Design review: a three-helix minibinder against a putative nucleic acid-binding protein from Neolewinella

The target is a putative nucleic acid-binding protein from Neolewinella, possibly one domain of a longer chain. The binder is a 76-residue minibinder.

Target sequence: MRAVIADTSCLIIFTKLDQLDILRDTFQGLATTDKVAEEFGPLPNWINVTTEYDRGLYTELSQTLGIGESSCIALAAGEQDALLIIDDRQAKRTAEGIGVECIGSLGTLLIAKQHGVIDQVGHLLDEIQKTDFRVSKKIIDTVRRLAGEL
Starting binder sequence: DEEEEERIEFLKRFIDVFIELFEDMDGGDSRRLKRAAAKVGSRLGRAETPDEQLAILVRLFDVIIDYFMYDEDDEQ

This is the structural model for those sequences.
Amino acid sequence: MRAVIADTSCLIIFTKLDQLDILRDTFQGLATTDKVAEEFGPLPNWINVTTEYDRGLYTELSQTLGIGESSCIALAAGEQDALLIIDDRQAKRTAEGIGVECIGSLGTLLIAKQHGVIDQVGHLLDEIQKTDFRVSKKIIDTVRRLAGEL
Amino acid sequence: DEEEEERIEFLKRFIDVFIELFEDMDGGDSRRLKRAAAKVGSRLGRAETPDEQLAILVRLFDVIIDYFMYDEDDEQ
Repeated sequence: MRAVIADTSCLIIFTKLDQLDILRDTFQGLATTDKVAEEFGPLPNWINVTTEYDRGLYTELSQTLGIGESSCIALAAGEQDALLIIDDRQAKRTAEGIGVECIGSLGTLLIAKQHGVIDQVGHLLDEIQKTDFRVSKKIIDTVRRLAGEL
Repeated sequence: DEEEEERIEFLKRFIDVFIELFEDMDGGDSRRLKRAAAKVGSRLGRAETPDEQLAILVRLFDVIIDYFMYDEDDEQ
């Protein structure tokens, strides 16, 4: 079973949608770090908050990346098979460079639909466009097409 | 087997979107999609479970998102 790790942005987006349970129902367990929890605030008890990640790597990454992102990448790098949910482009490239597999928040919605956790993504995409989450109309339309809702 | 049919239809839509993006691309961005396509084809041919299929799609979807965000950073 692969470890699934969520960065702050993913938690914020799904909380703004009032759909944090999608993450619980899509994945077999969800983890994050103490740094993300400090940044985000109170989390439901089904999210495993940990402090056990390579501090040397975290310190190195934090020179160029955000604190939450750095801690999540360091946590993911210590797992034999992890999936990191993270949206920042530079953080994703850095994680991939050290062998950590990543996906963004929109990809997570597609996985949730494919697993049968949600019936449609379109309504959630409409709600996301009302938030401060920066995403182009072209990406939104692509997600609708991939979901079979266009 | 109904669930398997839904996954196959998702893969078809994914491939169609990927091909369309590839036809619109120039130069360096096409190398990233070409590498992703090669990985997808090889891994899909070996995928035996729904979880393996999702892992393959996670990687390809991330390449698609990165392409659109990079080339159209100024658009909304």

The site on the target is built mainly from three helical stretches. One carries the charged residues Lys92, Arg93 and Glu96, with Arg89 at its near end. The second runs from Leu106 to His115 and offers Leu110 and Ile111. The third runs from Lys138 to Ala147 and offers Ile139, Val143 and Leu146. Loop residues Glu101 to Gly104 sit beside them, and Leu83 lies on a strand. The surface is therefore greasy in the middle, with a positively charged patch at Arg89, Lys92 and Arg93.

The binder meets this site mostly with helices 1 and 3. In the starting model, Phe10, Phe14 and Val17 of helix 1 lie against the target's Leu146, while Arg13 hydrogen-bonds to the backbone of Arg145 and Leu146. On helix 3, Val58, Phe61 and Ile65 cover Ile111, Leu110, Val143 and Ile139, and Asp62 forms a salt bridge with Lys92.

All structures here are modelled, and each verdict on binding is likewise computed, resting on how a structure prediction model rated the interface; nothing was measured. Each design below is compared with the template, meaning the best design up to that point. Its swaps carry forward only if it ranks better.

1. The first design combines p.Ala55Ile and p.Phe68Ile, both on helix 3. In the template, Ala55 only grazes the target's Arg2 and Glu101, while Phe68 lies against Lys138 and Ile139. Predicted binding is improved, and both swaps enter the template. Ile55 now reaches Leu83 and Ile111, and Ile68 keeps the contacts Phe68 had. Elsewhere, the binder's Arg59 gains a salt bridge with Glu101, and Glu72 a hydrogen bond to Ser136. The likeliest contributor is the larger greasy side chain at position 55, though the two swaps were not tested apart.

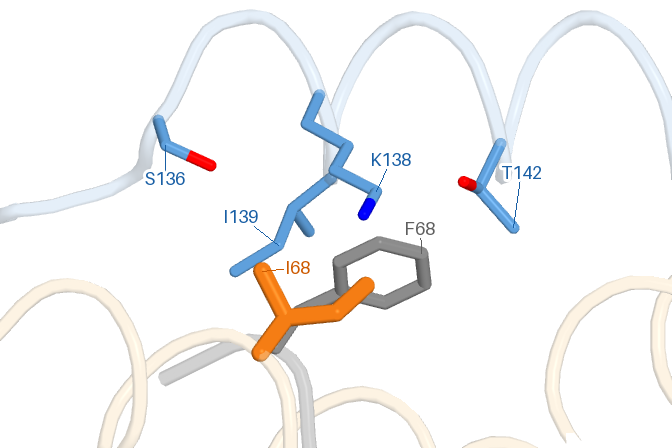
Close-up of p.Phe68Ile, with the old side chain in gray, the new one in orange, and target residues Ser136, Lys138, Ile139 and Thr142 in blue. Each close-up shows one of several predicted models, with close polar atoms joined by dashes; the description keeps to bonds found in a majority of the models.

2. Next come p.Arg13Phe on helix 1 and p.Phe61Leu on helix 3. Arg13 hydrogen-bonds to the backbone of the target's Arg145 and Leu146 and also rests on Leu146 and Gly148. Phe61 sits in a broad greasy patch formed by Leu106, Gly107, Leu110, Thr142, Val143 and Leu146. This design ranks worse, so the template stands. Phe13 still touches Arg145, Leu146 and Gly148 but makes no hydrogen bonds, and Leu61 keeps only Val143 and Leu146. Leucine is smaller than phenylalanine, which probably leaves part of the patch uncovered; the share owed to position 13 is unknown.

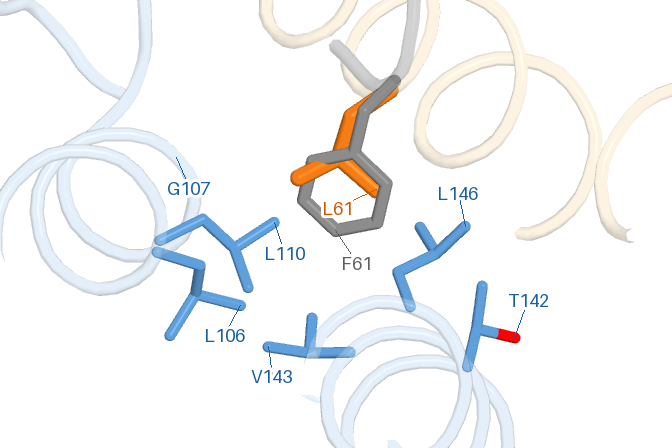
Close-up of p.Phe61Leu with target residues Leu106, Gly107, Leu110, Thr142, Val143 and Leu146.

3. Two conservative swaps on helix 3 follow: p.Ile65Met and p.Glu72Asp. Ile65 lies against the target's Ile139, and Glu72 hydrogen-bonds to Ser136. Predicted binding is essentially unchanged, and neither swap is kept. Met65 still covers Ile139, as might be expected of one flexible greasy side chain replacing another. Asp72, which is shorter, has no lasting partner on the target, so the bond to Ser136 seems to matter little here, unless Met65 makes up for its loss.

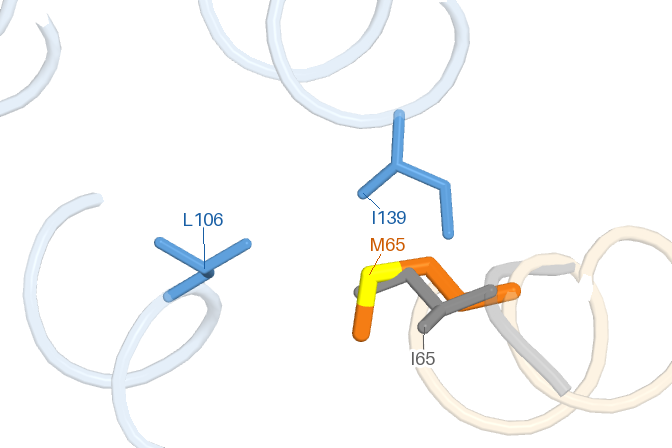
Close-up of p.Ile65Met with target residues Leu106 and Ile139.

4. This design pairs p.Leu21Gln on helix 1 with p.Val58His on helix 3. Leu21 has only a glancing contact with the target's Lys138. Val58 is more buried, against Ile103, Gly107 and Ile111. Predicted affinity is far lower, and the template is unchanged. The model no longer places the binder reliably, so there are no new contacts worth reading. A polar histidine is a poor match for the greasy surface around Ile103 and Ile111, which may be the main problem, but the glutamine could also contribute.

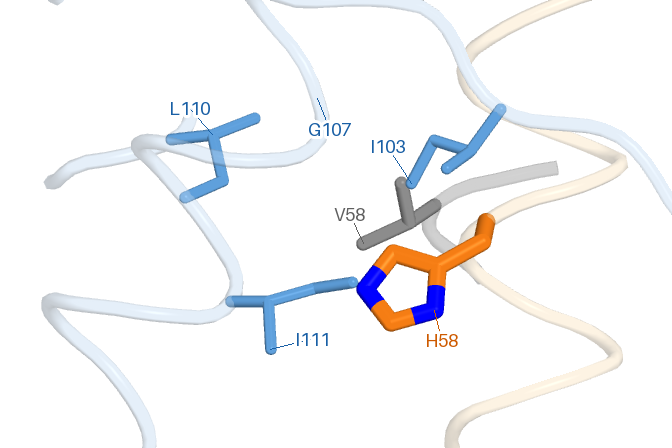
Close-up of p.Val58His with target residues Ile103, Gly107, Leu110 and Ile111.

5. Positions 13 and 61 change together again, this time as p.Arg13Leu and p.Phe61Tyr. The template still has Arg13 bonded to the backbone of Arg145 and Leu146, and Phe61 spread across the patch around Leu110 and Val143. The pair is predicted to diminish binding and is dropped. Tyr61 keeps Leu110, Thr142, Val143 and Leu146 and adds a hydrogen bond to the backbone of Val143, but loses Leu106 and Gly107. Leu13 touches only Leu146. Arg59 gains contact with Ile103, while Asp66 loses its salt bridge with Arg89. Since leucine cannot replace arginine's hydrogen bonds, position 13 may explain part of the drop, but the pair leaves this open.

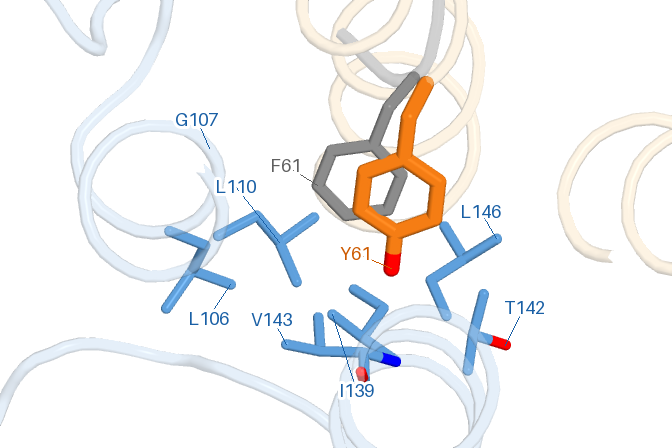
Close-up of p.Phe61Tyr with target residues Leu106, Gly107, Leu110, Ile139, Thr142, Val143 and Leu146.

6. Here p.Arg43Lys on helix 2 joins p.Asp62Glu on helix 3. Arg43 forms a salt bridge with the target's Glu101, and Asp62 forms one with Lys92. The design ranks better, and both swaps are carried forward. Lys43 has no lasting contact in this model. Glu62 keeps the salt bridge with Lys92, lies against Ile103 and hydrogen-bonds to the backbone of Gly104. The backbone of Asp66 also gains a hydrogen bond to Arg89. Glutamate carries the same charge as aspartate on a longer side chain, which plausibly lets it serve Lys92 and the neighbouring loop at once.

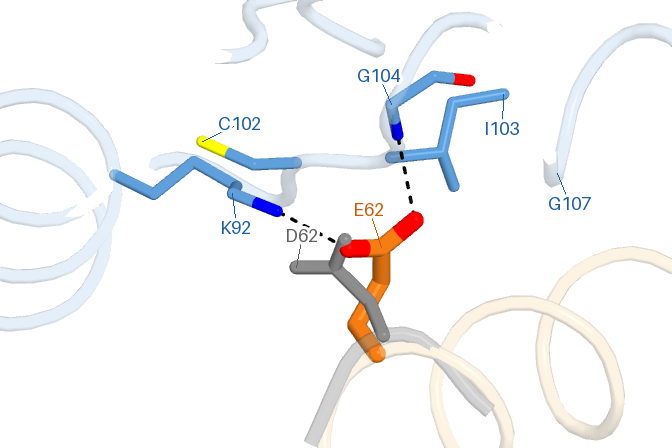
Close-up of p.Asp62Glu with target residues Lys92, Cys102, Ile103, Gly104 and Gly107.

7. The swaps are p.Arg59His and p.Tyr70Trp, both on helix 3. Arg59 forms salt bridges with the target's Glu96 and Glu101, whereas Tyr70 merely brushes Arg89. Predicted binding is reduced, so both are set aside. His59 keeps a hydrogen bond to Glu96 and contact with Glu101, but the salt bridges are gone. Trp70 makes only slight contact with Arg89 and Arg93, and the backbone bond from Asp66 to Arg89 is lost. One plausible reading is that a bulky aromatic ring gains little beside two arginines.

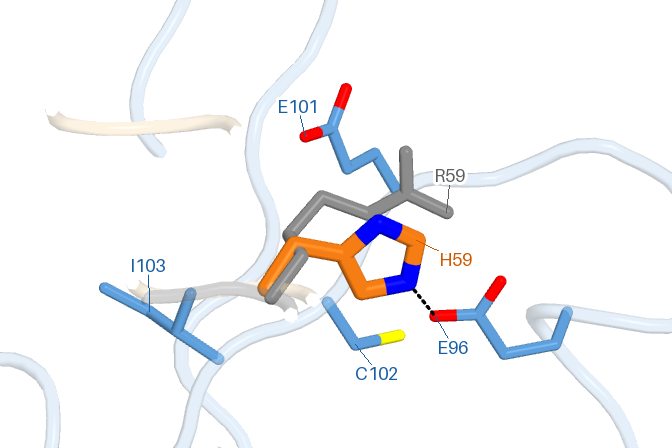
Close-up of p.Arg59His with target residues Glu96, Glu101, Cys102 and Ile103.

8. Now p.Asp51Glu, near the start of helix 3, is combined with p.Glu62Pro in the middle of that helix. Asp51 hydrogen-bonds to the target's His115. Glu62 holds Lys92, Ile103 and the backbone of Gly104. Predicted affinity falls dramatically, and the template stays as it was. The binder has no dependable placement in the model, so individual contacts cannot be compared. Proline generally disrupts the middle of a helix, and helix 3 carries much of this interface, which makes p.Glu62Pro the likelier cause.

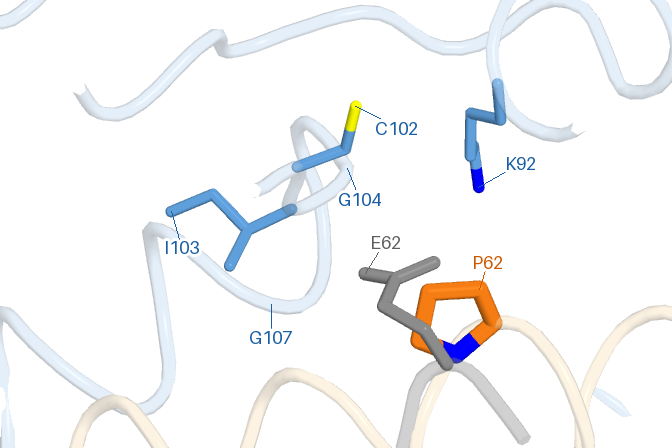
Close-up of p.Glu62Pro with target residues Lys92, Cys102, Ile103, Gly104 and Gly107.

9. Positions 59 and 70 return as p.Arg59Leu and p.Tyr70Asp. As before, Arg59 pairs with the target's Glu96 and Glu101, and Tyr70 barely meets Arg89. This combination is predicted to boost binding, and it becomes part of the template. Leu59 gives up both salt bridges but still rests on Glu101. Asp70 forms salt bridges with Arg89 and Arg93, while Asp51 loses its bond to His115. The opposite charge facing the two arginines is the most likely benefit; whether Leu59 helps or is merely tolerated cannot be told.

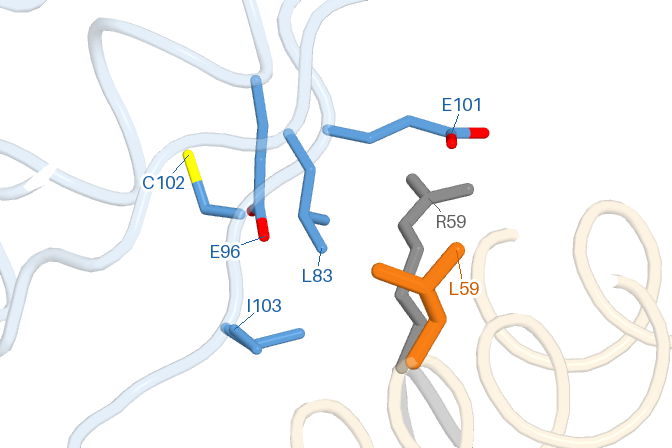
Close-up of p.Arg59Leu with target residues Leu83, Glu96, Glu101, Cys102 and Ile103.

10. This design carries p.Arg7Leu on helix 1 and p.Asp66Glu on helix 3. Arg7 has no steady partner on the target, and Asp66 forms salt bridges with Arg89 and Arg93. Predicted binding shows no real change, and the template is kept. Leu7 just reaches Gln114, Glu66 holds the same two arginines, and Glu62 adds contact along Lys92. Keeping the negative charge at position 66 probably accounts for the even result.

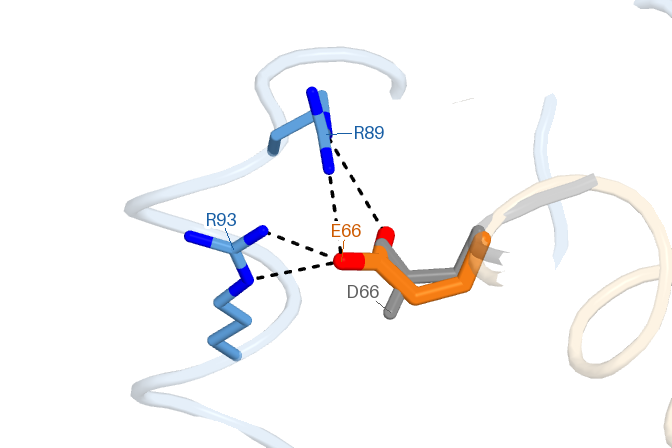
Close-up of p.Asp66Glu with target residues Arg89 and Arg93.

11. Here p.Val17Thr on helix 1 accompanies p.Glu62Met on helix 3. Val17 lies against the target's Arg145 and Leu146; Glu62 has its salt bridge with Lys92, its contact with Ile103 and its bond to the backbone of Gly104. The design ranks worse and is not adopted. Thr17 keeps its neighbours and adds a hydrogen bond to Arg145. Met62 still touches Lys92, Ile103 and Gly104, but only by packing. Asp66 turns from Arg89 and Arg93 to Lys92, close to the like-charged Glu96, and Asp71 pairs with Lys138. Losing the negative charge beside Lys92 is the likeliest cost.

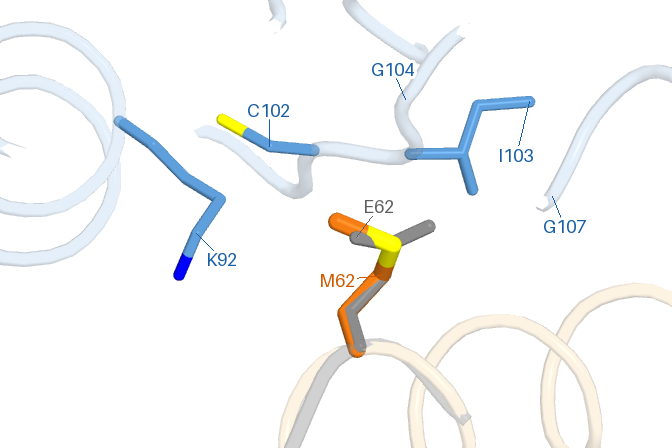
Close-up of p.Glu62Met with target residues Lys92, Cys102, Ile103, Gly104 and Gly107.

12. Two large side chains shrink: p.Phe14Val on helix 1 and p.Met69Ala on helix 3. Phe14 covers the target's Leu146, and Met69 touches Arg89 and Ile139. Predicted affinity is higher, and both swaps join the template. Val14 still meets Leu146, while Ala69 keeps Arg89 but not Ile139. Glu62 now also lies along Lys92, and Asp66 pairs with Lys92 instead of Arg89, again near Glu96. Val17 loses Leu146, and Arg32 is no longer crowded against Arg93. These mixed contacts do not explain the gain.

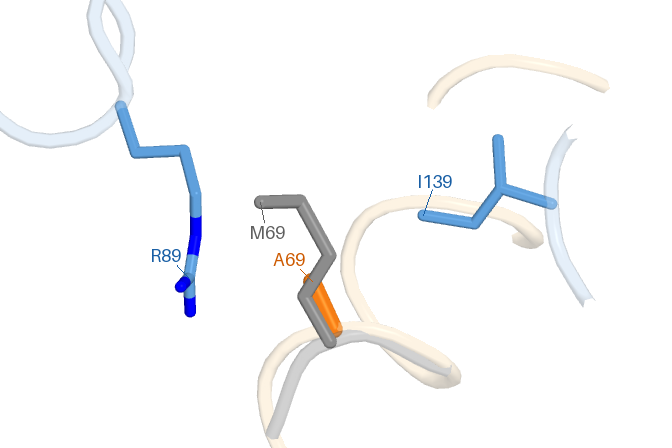
Close-up of p.Met69Ala with target residues Arg89 and Ile139.

13. The next design combines p.Glu62Met and p.Asp66Glu, which sit one helical turn apart. In the template both acids form salt bridges with the target's Lys92, and Glu62 also bonds to the backbone of Gly104. Predicted binding is sharply reduced, and the template holds. Met62 retains only packing on Lys92 and Ile103. Glu66 pairs with Arg93 instead, and Val17 regains Leu146. Lys92 is left with no salt bridge from either position, a plausible reason for the size of the fall.

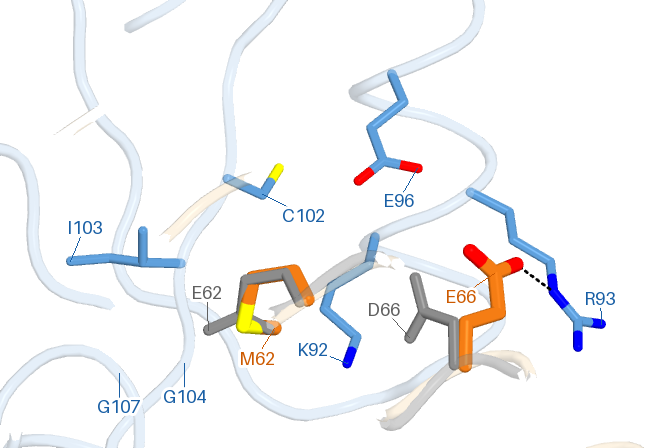
Close-up of p.Glu62Met and p.Asp66Glu with target residues Lys92, Arg93, Glu96, Cys102, Ile103, Gly104 and Gly107.

14. Helix 1 takes p.Arg13Glu and helix 3 takes p.Val58Ile. Arg13 is still bonded to the backbone of the target's Arg145 and Leu146, and Val58 nestles against Ile103, Gly107 and Ile111. The design ranks far worse and goes no further. Glu13 forms a salt bridge with Arg145 but loses the backbone bonds and the contact with Gly148. Ile58 keeps every Val58 contact and adds Leu110, while Phe10 loses Leu110. The lost backbone bonds are one candidate, but the contacts do not account for so large a drop.

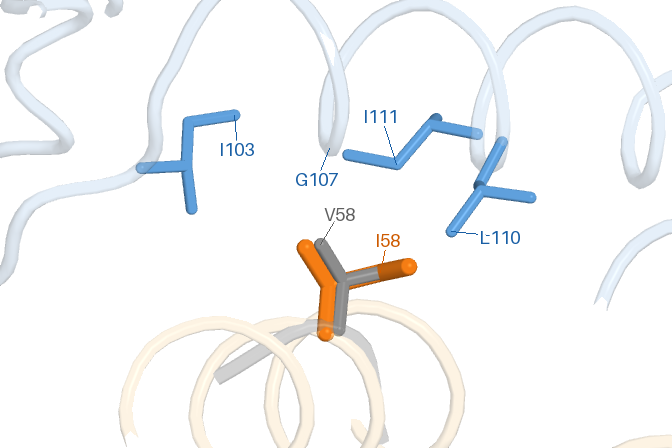
Close-up of p.Val58Ile with target residues Ile103, Gly107, Leu110 and Ile111.

15. Both swaps now fall on helix 1: p.Arg7Lys and p.Phe10Tyr. Arg7 barely reaches the target's Gln114, and Phe10 lies across Leu110, Gln114 and Leu146. Predicted binding is reduced, leaving the template in place. Lys7 settles on Gln114, and Tyr10 keeps Leu110 and Leu146 but not Gln114. On helix 3, Phe61 gains Thr142, while Val58 loses Ile103 and Leu59 loses Glu101. Tyrosine's added polar group may suit this greasy spot less well than plain phenylalanine.

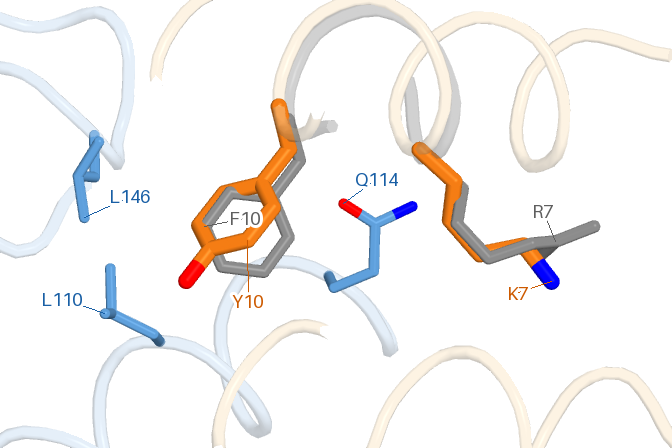
Close-up of p.Phe10Tyr and p.Arg7Lys with target residues Leu110, Gln114 and Leu146.

16. This design brings together p.Asp16Trp on helix 1 and p.Glu62Thr on helix 3. Asp16 makes slight contact with the target's Arg145, and Glu62 has its full set of partners: Lys92, Ile103 and the backbone of Gly104. Predicted affinity is much lower, and neither swap is retained. Trp16 finds no steady partner. Thr62 still touches Lys92 and Ile103 but forms neither the salt bridge nor the backbone bond. Val17 regains Leu146, Arg32 pairs with Glu96, and Leu59 reaches Cys102. Threonine is short and uncharged, so it probably cannot replace glutamate beside Lys92.

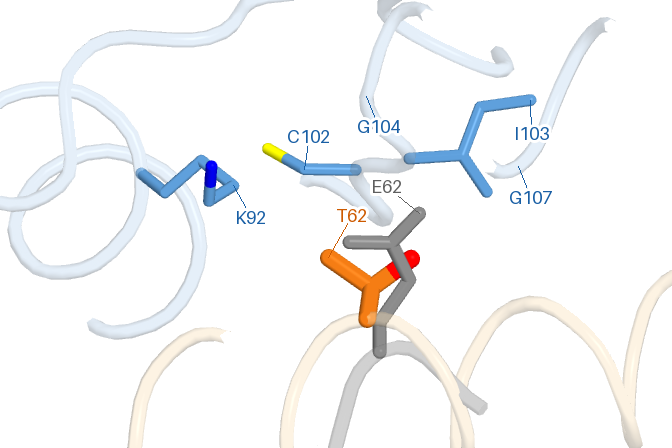
Close-up of p.Glu62Thr with target residues Lys92, Cys102, Ile103, Gly104 and Gly107.

The best design overall is the template left by p.Phe14Val and p.Met69Ala. It also carries p.Ala55Ile, p.Phe68Ile, p.Arg43Lys, p.Asp62Glu, p.Arg59Leu and p.Tyr70Asp, and its predicted binding is far better than the starting design's.

Final binder sequence: DEEEEERIEFLKRVIDVFIELFEDMDGGDSRRLKRAAAKVGSKLGRAETPDEQLIILVLLFEVIIDYIADDEDDEQ

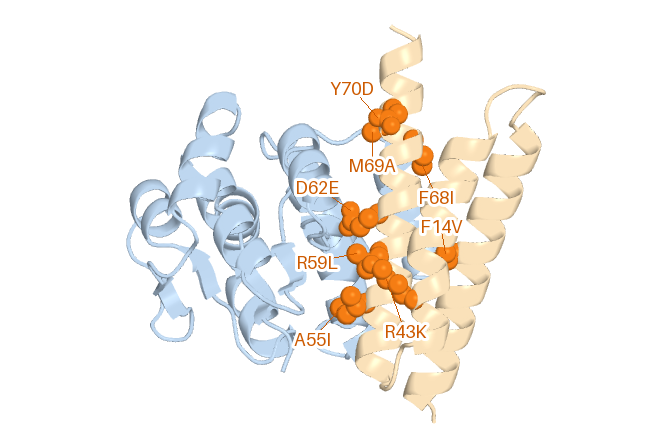
The whole final complex, with the target in pale blue, the binder in pale orange, and the side chains that differ from the start shown as orange spheres.

What this target wants from a binder

The predictions favor a greasy core flanked by well-placed negative charge. For the core, they favor phenylalanine at positions 10 and 61, facing Leu110 and Leu146, with Phe61 also covering Val143. Tyrosine at either position, or leucine at 61, appears only in designs that rank worse, always alongside another swap. Isoleucine at 55 and 68 suits Leu83, Ile111 and Ile139, and position 65 seems to accept isoleucine or methionine. Valine is the safe choice at 58: histidine there coincides with a lost binding pose, and isoleucine with a large drop that may belong to its partner swap.

Position 62 gives the clearest lesson. Glutamate reaches Lys92, Ile103 and the backbone of Gly104, while every design with methionine, threonine or proline there ranks worse. Acids also suit positions 66 and 70, near Arg89, Lys92 and Arg93, with aspartate at 70 favored over an aromatic ring. On helix 1, Arg13 is worth keeping, since phenylalanine, leucine and glutamate all accompany losses, though never alone. Small side chains at 14 and 69 are favored as a pair, for reasons the contacts leave unclear.

The main things to avoid are removing the acid that faces Lys92, placing polar groups against the greasy core, and breaking helix 3.